# Swapping residues in a nanobody against ribosomal protein uL22

The target is the bacterial large ribosomal subunit protein uL22.

Target sequence: MIVVKNNSVSKSARKVRQVSDLIRRKKVEEALRILRFNDKKEISIMLTKLLNSGLQIASDSEKYDLDNLIVETIEVNEGPTLKRIQPRAQGRAFRIRKRTSYVTVALKEA

Starting nanobody, numbered sequentially along the chain: QVQLQESGGGLVQAGGSLRLSCAASGSISRIAIVGWYRQAPGKQREFVAISFIRSTDYAGSVKGRFTISRDNAKNTVYLQMNSLEPEDTAVYYCNVLRGANEYWGQGTQVTVSA

Backbone model:
């Protein structure tokens, strides 16, 4: 089993799950195809890079049949909420919240 | 670190064929996602062809006429373009996604005359 993580995702866990649910339990190649044409471009690019990192690890180990790798799990957990200062007209500023996510993907042979 | 250099572009009459090559300075890796994109003057860069480990996909406008392939031993990606039309005129860019890193070539001009 191969595990890859991205703990710097600048999207809420809910938004990430909208895309990750489409690829859970898919063969990795089919998941990459789904992501290539998905409307949520930023999240899809992030997940594509994460899957490709896992594929590279699998290829380097020479222990896996790459045609039979599946996305066994995708765990999307809430990361820290970032606080930002947003300028407003008339010199006022206020804080906004920017939610983040931790994404963990496990790949396994089917 | 991978650097990509396209070649094989040029001027061709409608109905003709060209084969583009994209040479990589380092290993492409068998699992890299490789592709071709193009940009016509005044237009946004558009998808042409993509190759995964075992499967390929094409833009509808080129399906049946263009074929992506690769030779991992030579670290080279190819685009065979048949039955070329004036609408295929563009700068063609090679793209490689290896792990978390994305690489682009500088492009090669393809011009199809009527």
């Amino acid at each position: 089993m191969i595990v890859v993580k991205n703990n710097s995702v600048s999207k809420s866990a809910r938004k990430v799950r909208q895309v990750s649910d489409l690829i859970r339990r898919k063969k990795v190649e089919e998941a990459l195809r789904i992501l290539r044409f998905n409307d949520k471009k930023e999240i899809s690019i992030m997940l594509t890079k994460l899957l490709n990192s896992g594929l590279q690890i699998a290829s380097d180990s020479e222990k896996y049949d790459l045609d039979n790798l599946i996305v066994e799990t995708i765990e999307v957990n809430e990361g820290p909420t970032l606080k930002r200062i947003q300028p407003r007209a008339q010199g006022r500023a206020f804080r906004i919240r920017k939610r983040t996510s931790y994404v963990t993907v496990a790949l396994k042979e089917a | 670190q991978v650097q990509l250099q396209e070649s094989g572009g040029g001027l061709v009459q409608a109905g003709g064929s060209l084969r583009l090559s994209c040479a990589a300075s380092g290993s492409i890796s068998r699992i890299a996602i490789v592709g071709w994109y193009r940009q016509a003057p005044g237009k946004q860069r558009e998808f042409v062809a993509i190759s995964f480990i075992r499967s390929t996909d094409y833009a509808g406008s080129v399906k049946g006429r263009f074929t992506i392939s690769r030779d991992n031993a030579k670290n080279t990606v190819y685009l065979q373009m048949n039955s070329l039309e004036p609408e295929d005129t563009a700068v063609y860019y090679c793209n490689v996604l290896r792990g978390a890193n994305e690489y682009w070539g500088q492009g090669t001009q393809v011009t199809v005359s009527a």

All structures and effects described here come from a structural model, so they are plausible predictions that no measurement has confirmed.

## The hydrophobic residues of the loops

The first mutant is I31L+I53N. The nanobody's Ile31, in CDR1, lies against target Leu55, Gln56 and Ser59, and its Ile53, in CDR2, also meets target Leu55. The mutant is predicted to bind far worse than the starting design, our baseline. The model cannot place it reliably. Polar asparagine may be a poor partner for leucine, though either swap could be responsible.

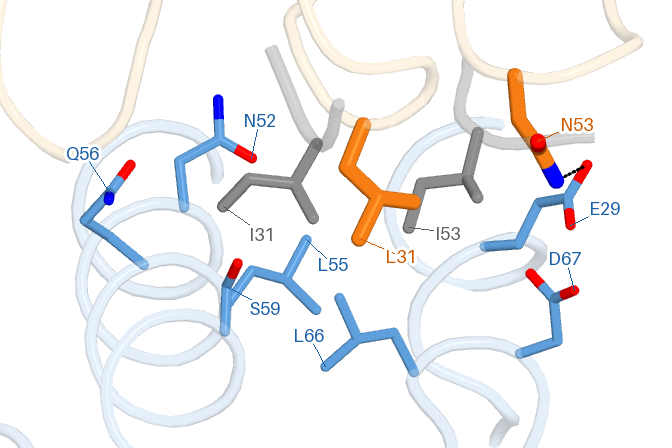
I31L+I53N near target Leu55, Gln56 and Ser59, with old side chains in gray, new ones in orange and target residues in blue. Only one of the repeated predictions is pictured each time, with dashes for its possible hydrogen bonds; the text follows the consensus of the predictions, so the two can differ.

F52Y+I53L changes Ile53 again, along with CDR2's Phe52, which rests on target Glu29 and Leu32. The score is essentially unchanged, and the baseline stays. Tyr52 keeps the ring's contacts and adds target Arg33, while Leu53 trades target Leu55 for Leu66. Both swaps preserve size and character, which probably explains why they are tolerated.

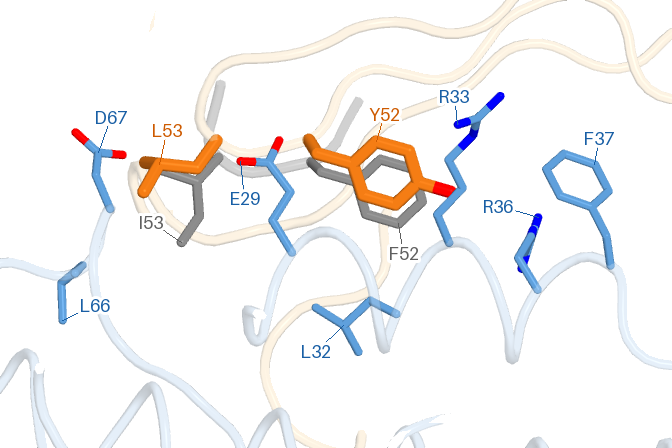
F52Y+I53L beside target Glu29, Leu32, Arg33 and Leu66.

I33T+I53L+R98D combines the leucine with swaps at CDR1's Ile33, which sits against target Leu32 and Asn52, and CDR3's Arg98, which grazes target Gln56. This is a poorer predicted binder, with no dependable placement. Since Leu53 was tolerated before, suspicion falls on the lost hydrophobic bulk at 33 or the charge reversal at 98.

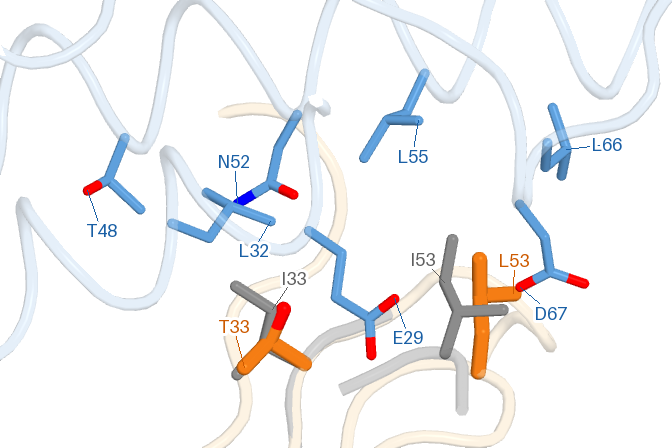
I53L and I33T near target Leu32, Asn52 and Leu55.

In R30F+F52R, CDR1's Arg30, which only brushes target Leu66, becomes aromatic, and Phe52 gives up its ring over target Glu29 and Leu32. The calculation strongly disfavors the pair and yields no trustworthy complex. Arginine could in principle pair with the glutamate, but it would probably cover the leucine less well than a ring.

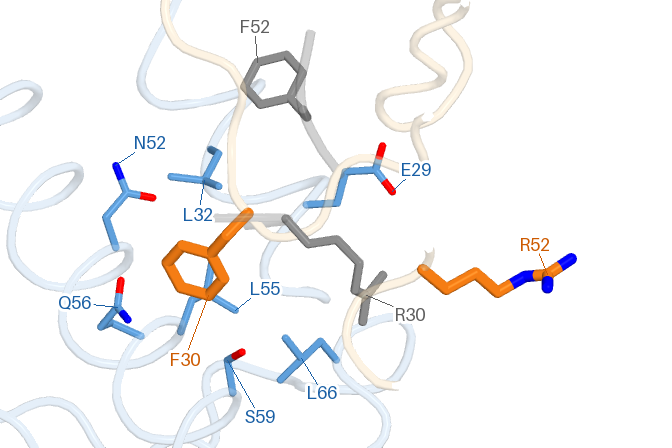
R30F+F52R near target Glu29, Leu32 and Leu66.

I33F+L97F puts rings at Ile33 and CDR3's Leu97. Both touch target Asn52, with Ile33 also reaching target Leu32 and Leu97 target Lys49. The mutant is inferior by the score, and its position is uncertain. Two larger side chains may crowd this stretch of helix.

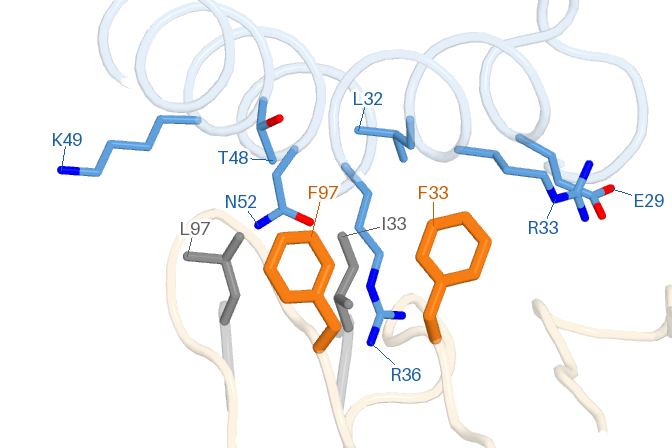
I33F+L97F around target Leu32, Lys49 and Asn52.

## CDR2 and the charged residues facing it

F52Y+I53G+D57E repeats the tyrosine, strips away the side chain that meets target Leu55, and lengthens CDR2's Asp57, which forms a salt bridge with target Arg33 and leans on Phe37. Predicted binding is much worse, and no reliable arrangement emerges. Tyrosine was acceptable earlier, so lost packing at 53 or a misplaced carboxylate at 57 is the likelier cause.

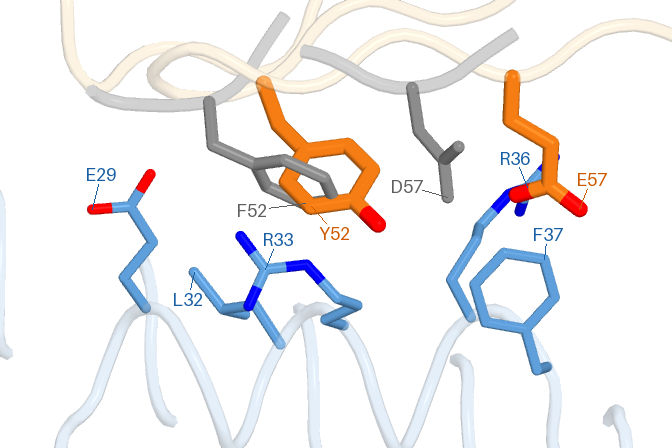
F52Y and D57E near target Leu32, Arg33 and Phe37.

I53H+R54K alters Ile53, on target Leu55, and its neighbor Arg54, which pairs with target Asp67 and makes a backbone hydrogen bond to Glu29. The calculation rates it level with the baseline, which is kept. His53 rests on target Leu66, and Lys54 retains the salt bridge but loses the backbone bond. The nanobody's Gly99 gains one to target Asn52. Bulk at 53 and positive charge at 54 may matter more than the exact residues.

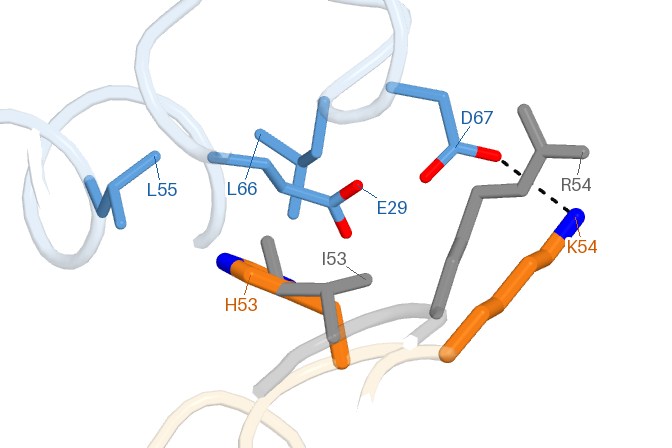
I53H+R54K with target Glu29, Leu55, Leu66 and Asp67.

R54N+S55R+D57L replaces both salt-bridging residues, Arg54 and Asp57, together with Ser55, which hydrogen-bonds to target Glu29 and Arg33. It is a far poorer predicted binder that the model cannot dock with any certainty. Target Asp67 and Arg33 would lose their countercharges, and the new arginine might repel target Arg33.

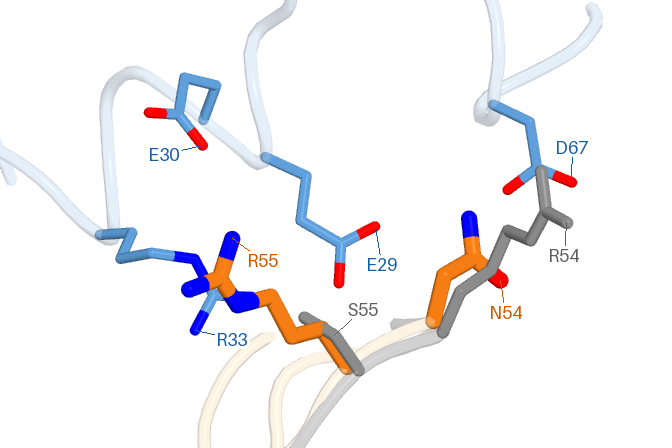
S55R and R54N laid onto the baseline's pose, near target Glu29, Arg33 and Asp67.

S29Y+R54I+G99L spans all three loops. Ser29 hydrogen-bonds to target Gln56, Arg54 pairs with target Asp67, and Gly99 skims target Lys49, Asn52 and Ser53. The mutant is disfavored by the calculation and has no well-defined binding mode. Isoleucine cannot make the salt bridge, and the two larger residues may not fit, but their effects cannot be separated.

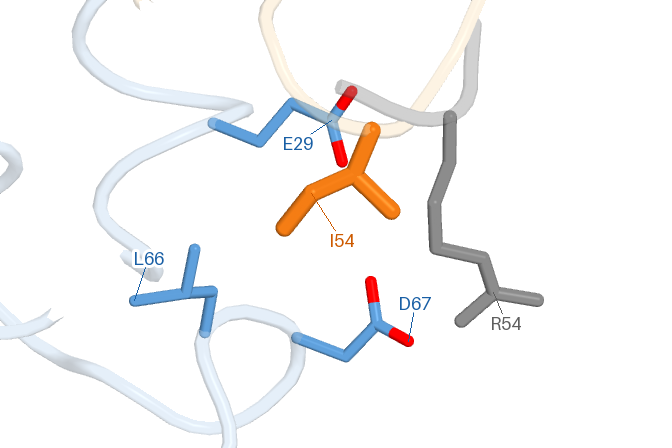
R54I near target Glu29, Leu66 and Asp67.

## The helix around target Leu55 and the edge of CDR2

A32L+F52Y+I53L revisits the ring over target Glu29 and Leu32 and the isoleucine on target Leu55, and adds a swap at CDR1's Ala32, which has no lasting target contact. This mutant is predicted to bind better, and all three swaps enter the baseline.

The nanobody's Leu32 takes over target Leu55, Gln56 and Ser59 from Ile31. Tyr52 again reaches target Arg33, while Leu53 touches target Leu55 and Leu66 and bonds through its backbone to Glu29. Gly99 gains backbone hydrogen bonds to target Asn52 and Gln56. Because F52Y+I53L alone made no difference, A32L appears decisive in this combination, perhaps by seating CDR1 more snugly on the helix.

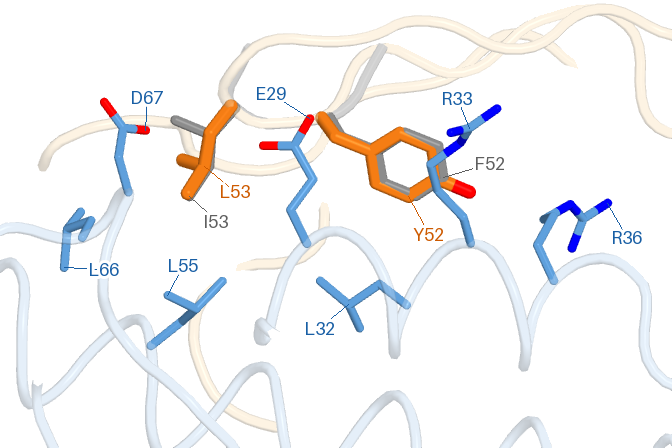
F52Y and I53L among target Glu29, Leu32, Arg33, Leu55 and Leu66.

R30D+L32E+D57P makes that new leucine acidic, does the same to Arg30, now lightly touching target Gln56 and Ser59, and removes Asp57 from target Arg33 and Phe37. The result is far inferior by the score, without a credible placement. A charge against target Leu55 is probably costly, and proline both abolishes the salt bridge and constrains the backbone.

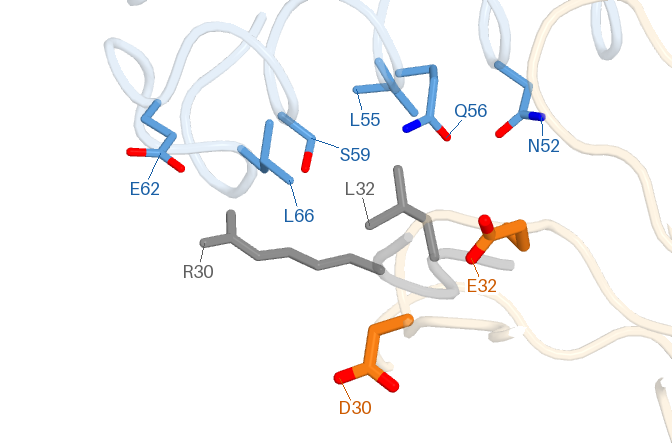
L32E and R30D near target Leu55, Gln56 and Ser59.

I33V+L53F+A100K involves Ile33, now only grazing target Leu32 and Asn52; Leu53, on target Leu55 and Leu66; and CDR3's Ala100, in light contact with target Lys49 and Ser53. The model predicts worse binding. Val33 stays marginal, Phe53 adds packing against target Glu29, and Lys100 meets target Ser53 and hydrogen-bonds to the backbone of target Lys5. Gly99, however, loses its bond to target Gln56. The larger residues may shift the loops, so new contacts need not mean a better fit.

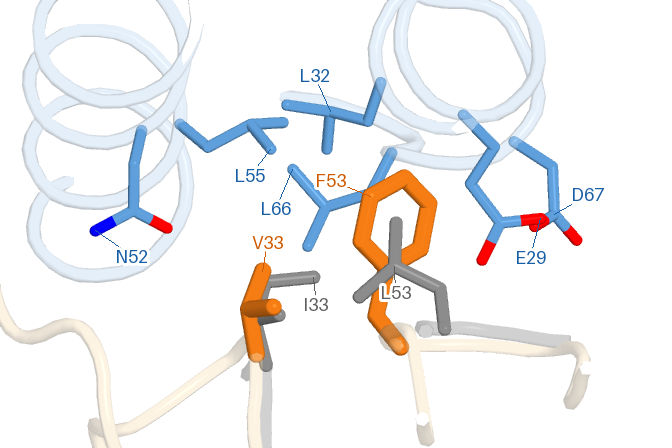
L53F and I33V near target Glu29, Leu32, Asn52 and Leu55.

S55G+N101T removes the side chain of Ser55, which hydrogen-bonds to target Glu29, and changes CDR3's Asn101, which makes no consistent contact. The calculation favors this mutant, and it becomes the baseline. Gly55 keeps the backbone bond to target Glu29, and Thr101 stays out of contact. Elsewhere, Ile33 settles against target Leu32 and Asn52, and Leu97 against Asn52. Glycine may ease the CDR2 turn, or threonine may influence the shape of CDR3.

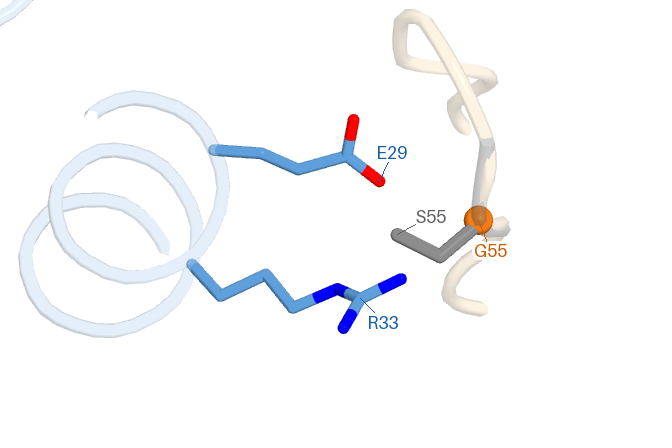
S55G beside target Glu29 and Arg33.

L53F+G55T+G99Q enlarges Leu53, which touches target Leu66, and two glycines that bond through their backbones: Gly55 to target Glu29, and Gly99 to target Asn52 and Gln56. Binding is predicted to be much worse, and the complex is poorly defined. Phe53 allowed a defined complex earlier, which hints that at least one glycine site lacks room for its new side chain.

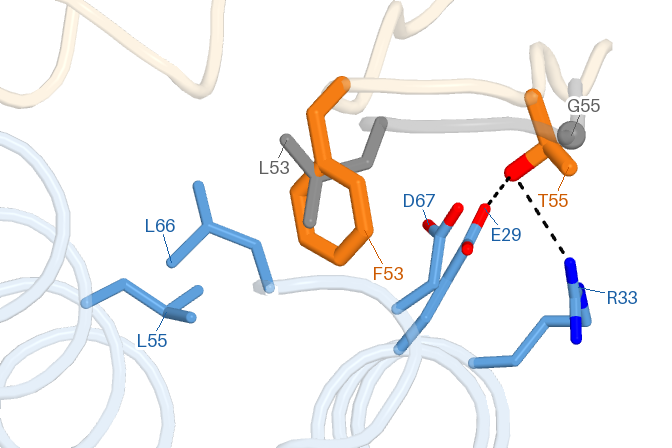
L53F and G55T near target Glu29, Arg33 and Leu66.

## The surfaces around target Arg33, Lys49 and Gln56

Y52V+E102L shrinks Tyr52, which spans target Glu29, Leu32 and Arg33, and neutralizes CDR3's Glu102, which lies against target Lys49. This is a poorer predicted binder. Val52 reaches only target Leu32, and Leu102 makes no stable contact. Leu53 and Leu97 pick up some packing, but Leu53 and Arg54 lose their backbone bonds to target Glu29, and Ala100 leaves target Lys49. The ring may help position CDR2, while the acid probably suits the lysine.

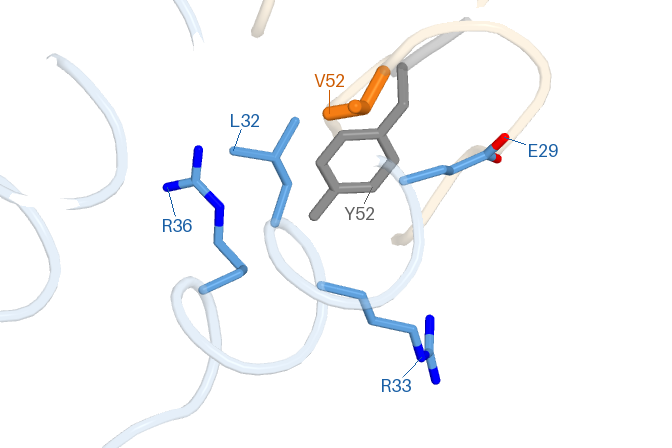
Y52V with target Glu29, Leu32 and Arg33.

D57Q+A100E takes the charge from Asp57, the partner of target Arg33, and adds one at Ala100, which touches target Lys49. By the score, the mutant is inferior. Gln57 lies against target Arg36 and Phe37 without the salt bridge, and Glu100 touches target Lys49 and Ser53 without forming one. The lost ion pair is a plausible cause.

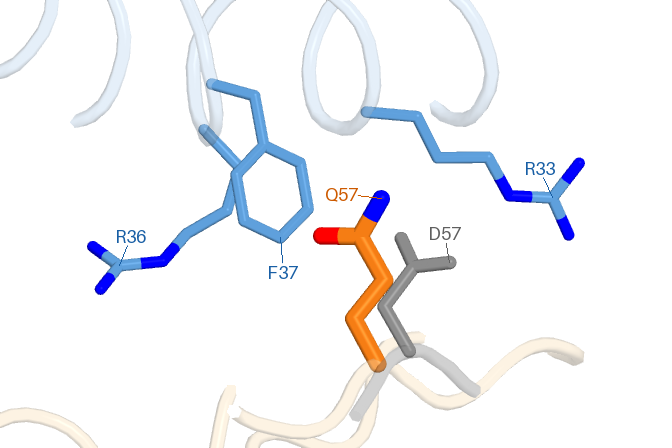
D57Q beside target Arg33, Arg36 and Phe37.

Y52R+G99Q replaces the ring over target Glu29, Leu32 and Arg33, and the glycine bonded to target Asn52 and Gln56. It is heavily disfavored by the calculation, which finds no convincing placement. Each of these residues has already appeared in a mutant that fared badly. Both are suspects, though neither has been tried alone.

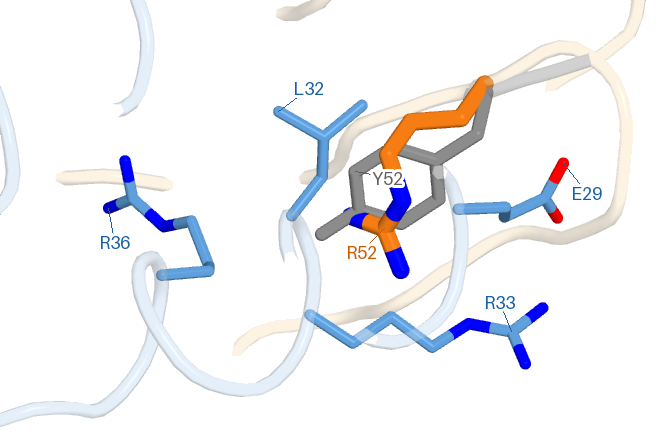
Y52R laid onto the baseline's pose, near target Glu29, Leu32 and Arg33.

V34S+R98Q changes CDR1's Val34, which has no regular target contact, and Arg98, which just brushes target Asn52 and Gln56. The mutant is a better predicted binder, so both swaps are carried forward. Ser34 remains out of contact and Gln98 remains marginal. Elsewhere, Glu102 forms a salt bridge with target Lys49 and Ser29 nestles against target Gln56, while Leu97 loses a backbone bond to target Asn52. The effect seems indirect, and the contacts do not reveal which swap produces it.

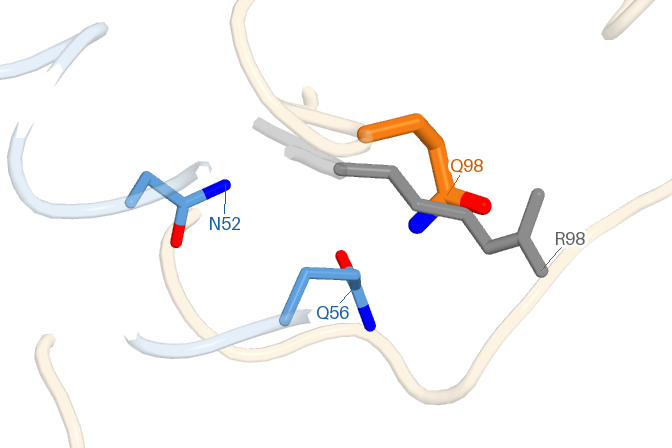
R98Q near target Asn52 and Gln56.

L32M+G55R alters the nanobody's Leu32, on target Leu55, Gln56 and Ser59, and Gly55, whose backbone bonds to target Glu29. The mutant is predicted to bind far worse. Met32 keeps the leucine's contacts, while Arg55 keeps the backbone bond and presses against target Glu29 and Arg33. Tyr52 shifts from target Arg33 to Arg36, and Asp57 loses both its salt bridge and its contact with target Phe37. This suggests that arginine disrupts the network around target Arg33, although methionine may contribute.

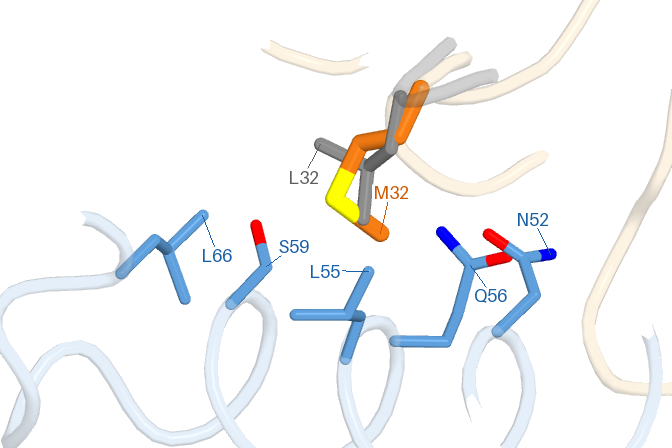
L32M against target Leu55, Gln56 and Ser59.

## What the target wants from a binder

The best design carries A32L+V34S+F52Y+I53L+S55G+R98Q+N101T. It is a far better predicted binder than the starting nanobody, and its interface is modelled with confidence.

Final sequence: QVQLQESGGGLVQAGGSLRLSCAASGSISRILISGWYRQAPGKQREFVAISYLRGTDYAGSVKGRFTISRDNAKNTVYLQMNSLEPEDTAVYYCNVLQGATEYWGQGTQVTVSA

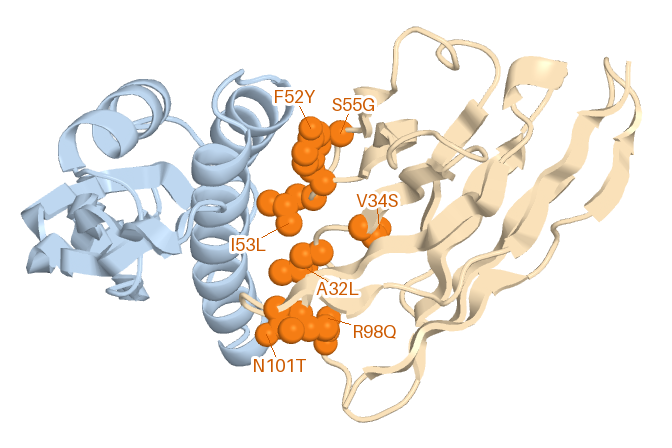
The whole final complex, with the target in pale blue, the binder in pale orange and side chains that differ from the start as orange spheres.

The predictions favor hydrophobic cover for the target's exposed leucines. On the nanobody, that means leucine at 32 against target Leu55, Gln56 and Ser59, isoleucine at 33 against target Leu32 and Asn52, and an aromatic ring at 52 over target Glu29 and Leu32. Position 53 suits a medium-sized residue such as leucine, facing target Leu55 and Leu66. Leu97 adds contact with target Asn52, while Ile50 and framework Phe47 rest on target Arg36.

Around this packing, the model prefers matched charges: arginine or lysine at 54 for target Asp67, aspartate at 57 for target Arg33, and glutamate at 102 for target Lys49. It also favors glycine at 55 and 99, where the backbone hydrogen-bonds to the target, reaching Glu29 from CDR2 and Asn52 and Gln56 from CDR3.

The predictions argue against charges at 32 or 52, loss of the ring at 52, resizing Ile33, removing the charge at 54, replacing Asp57, and bulky side chains at 55 or 99. Because every mutant combines swaps, these preferences are inferred from recurring patterns and are less certain for any single position.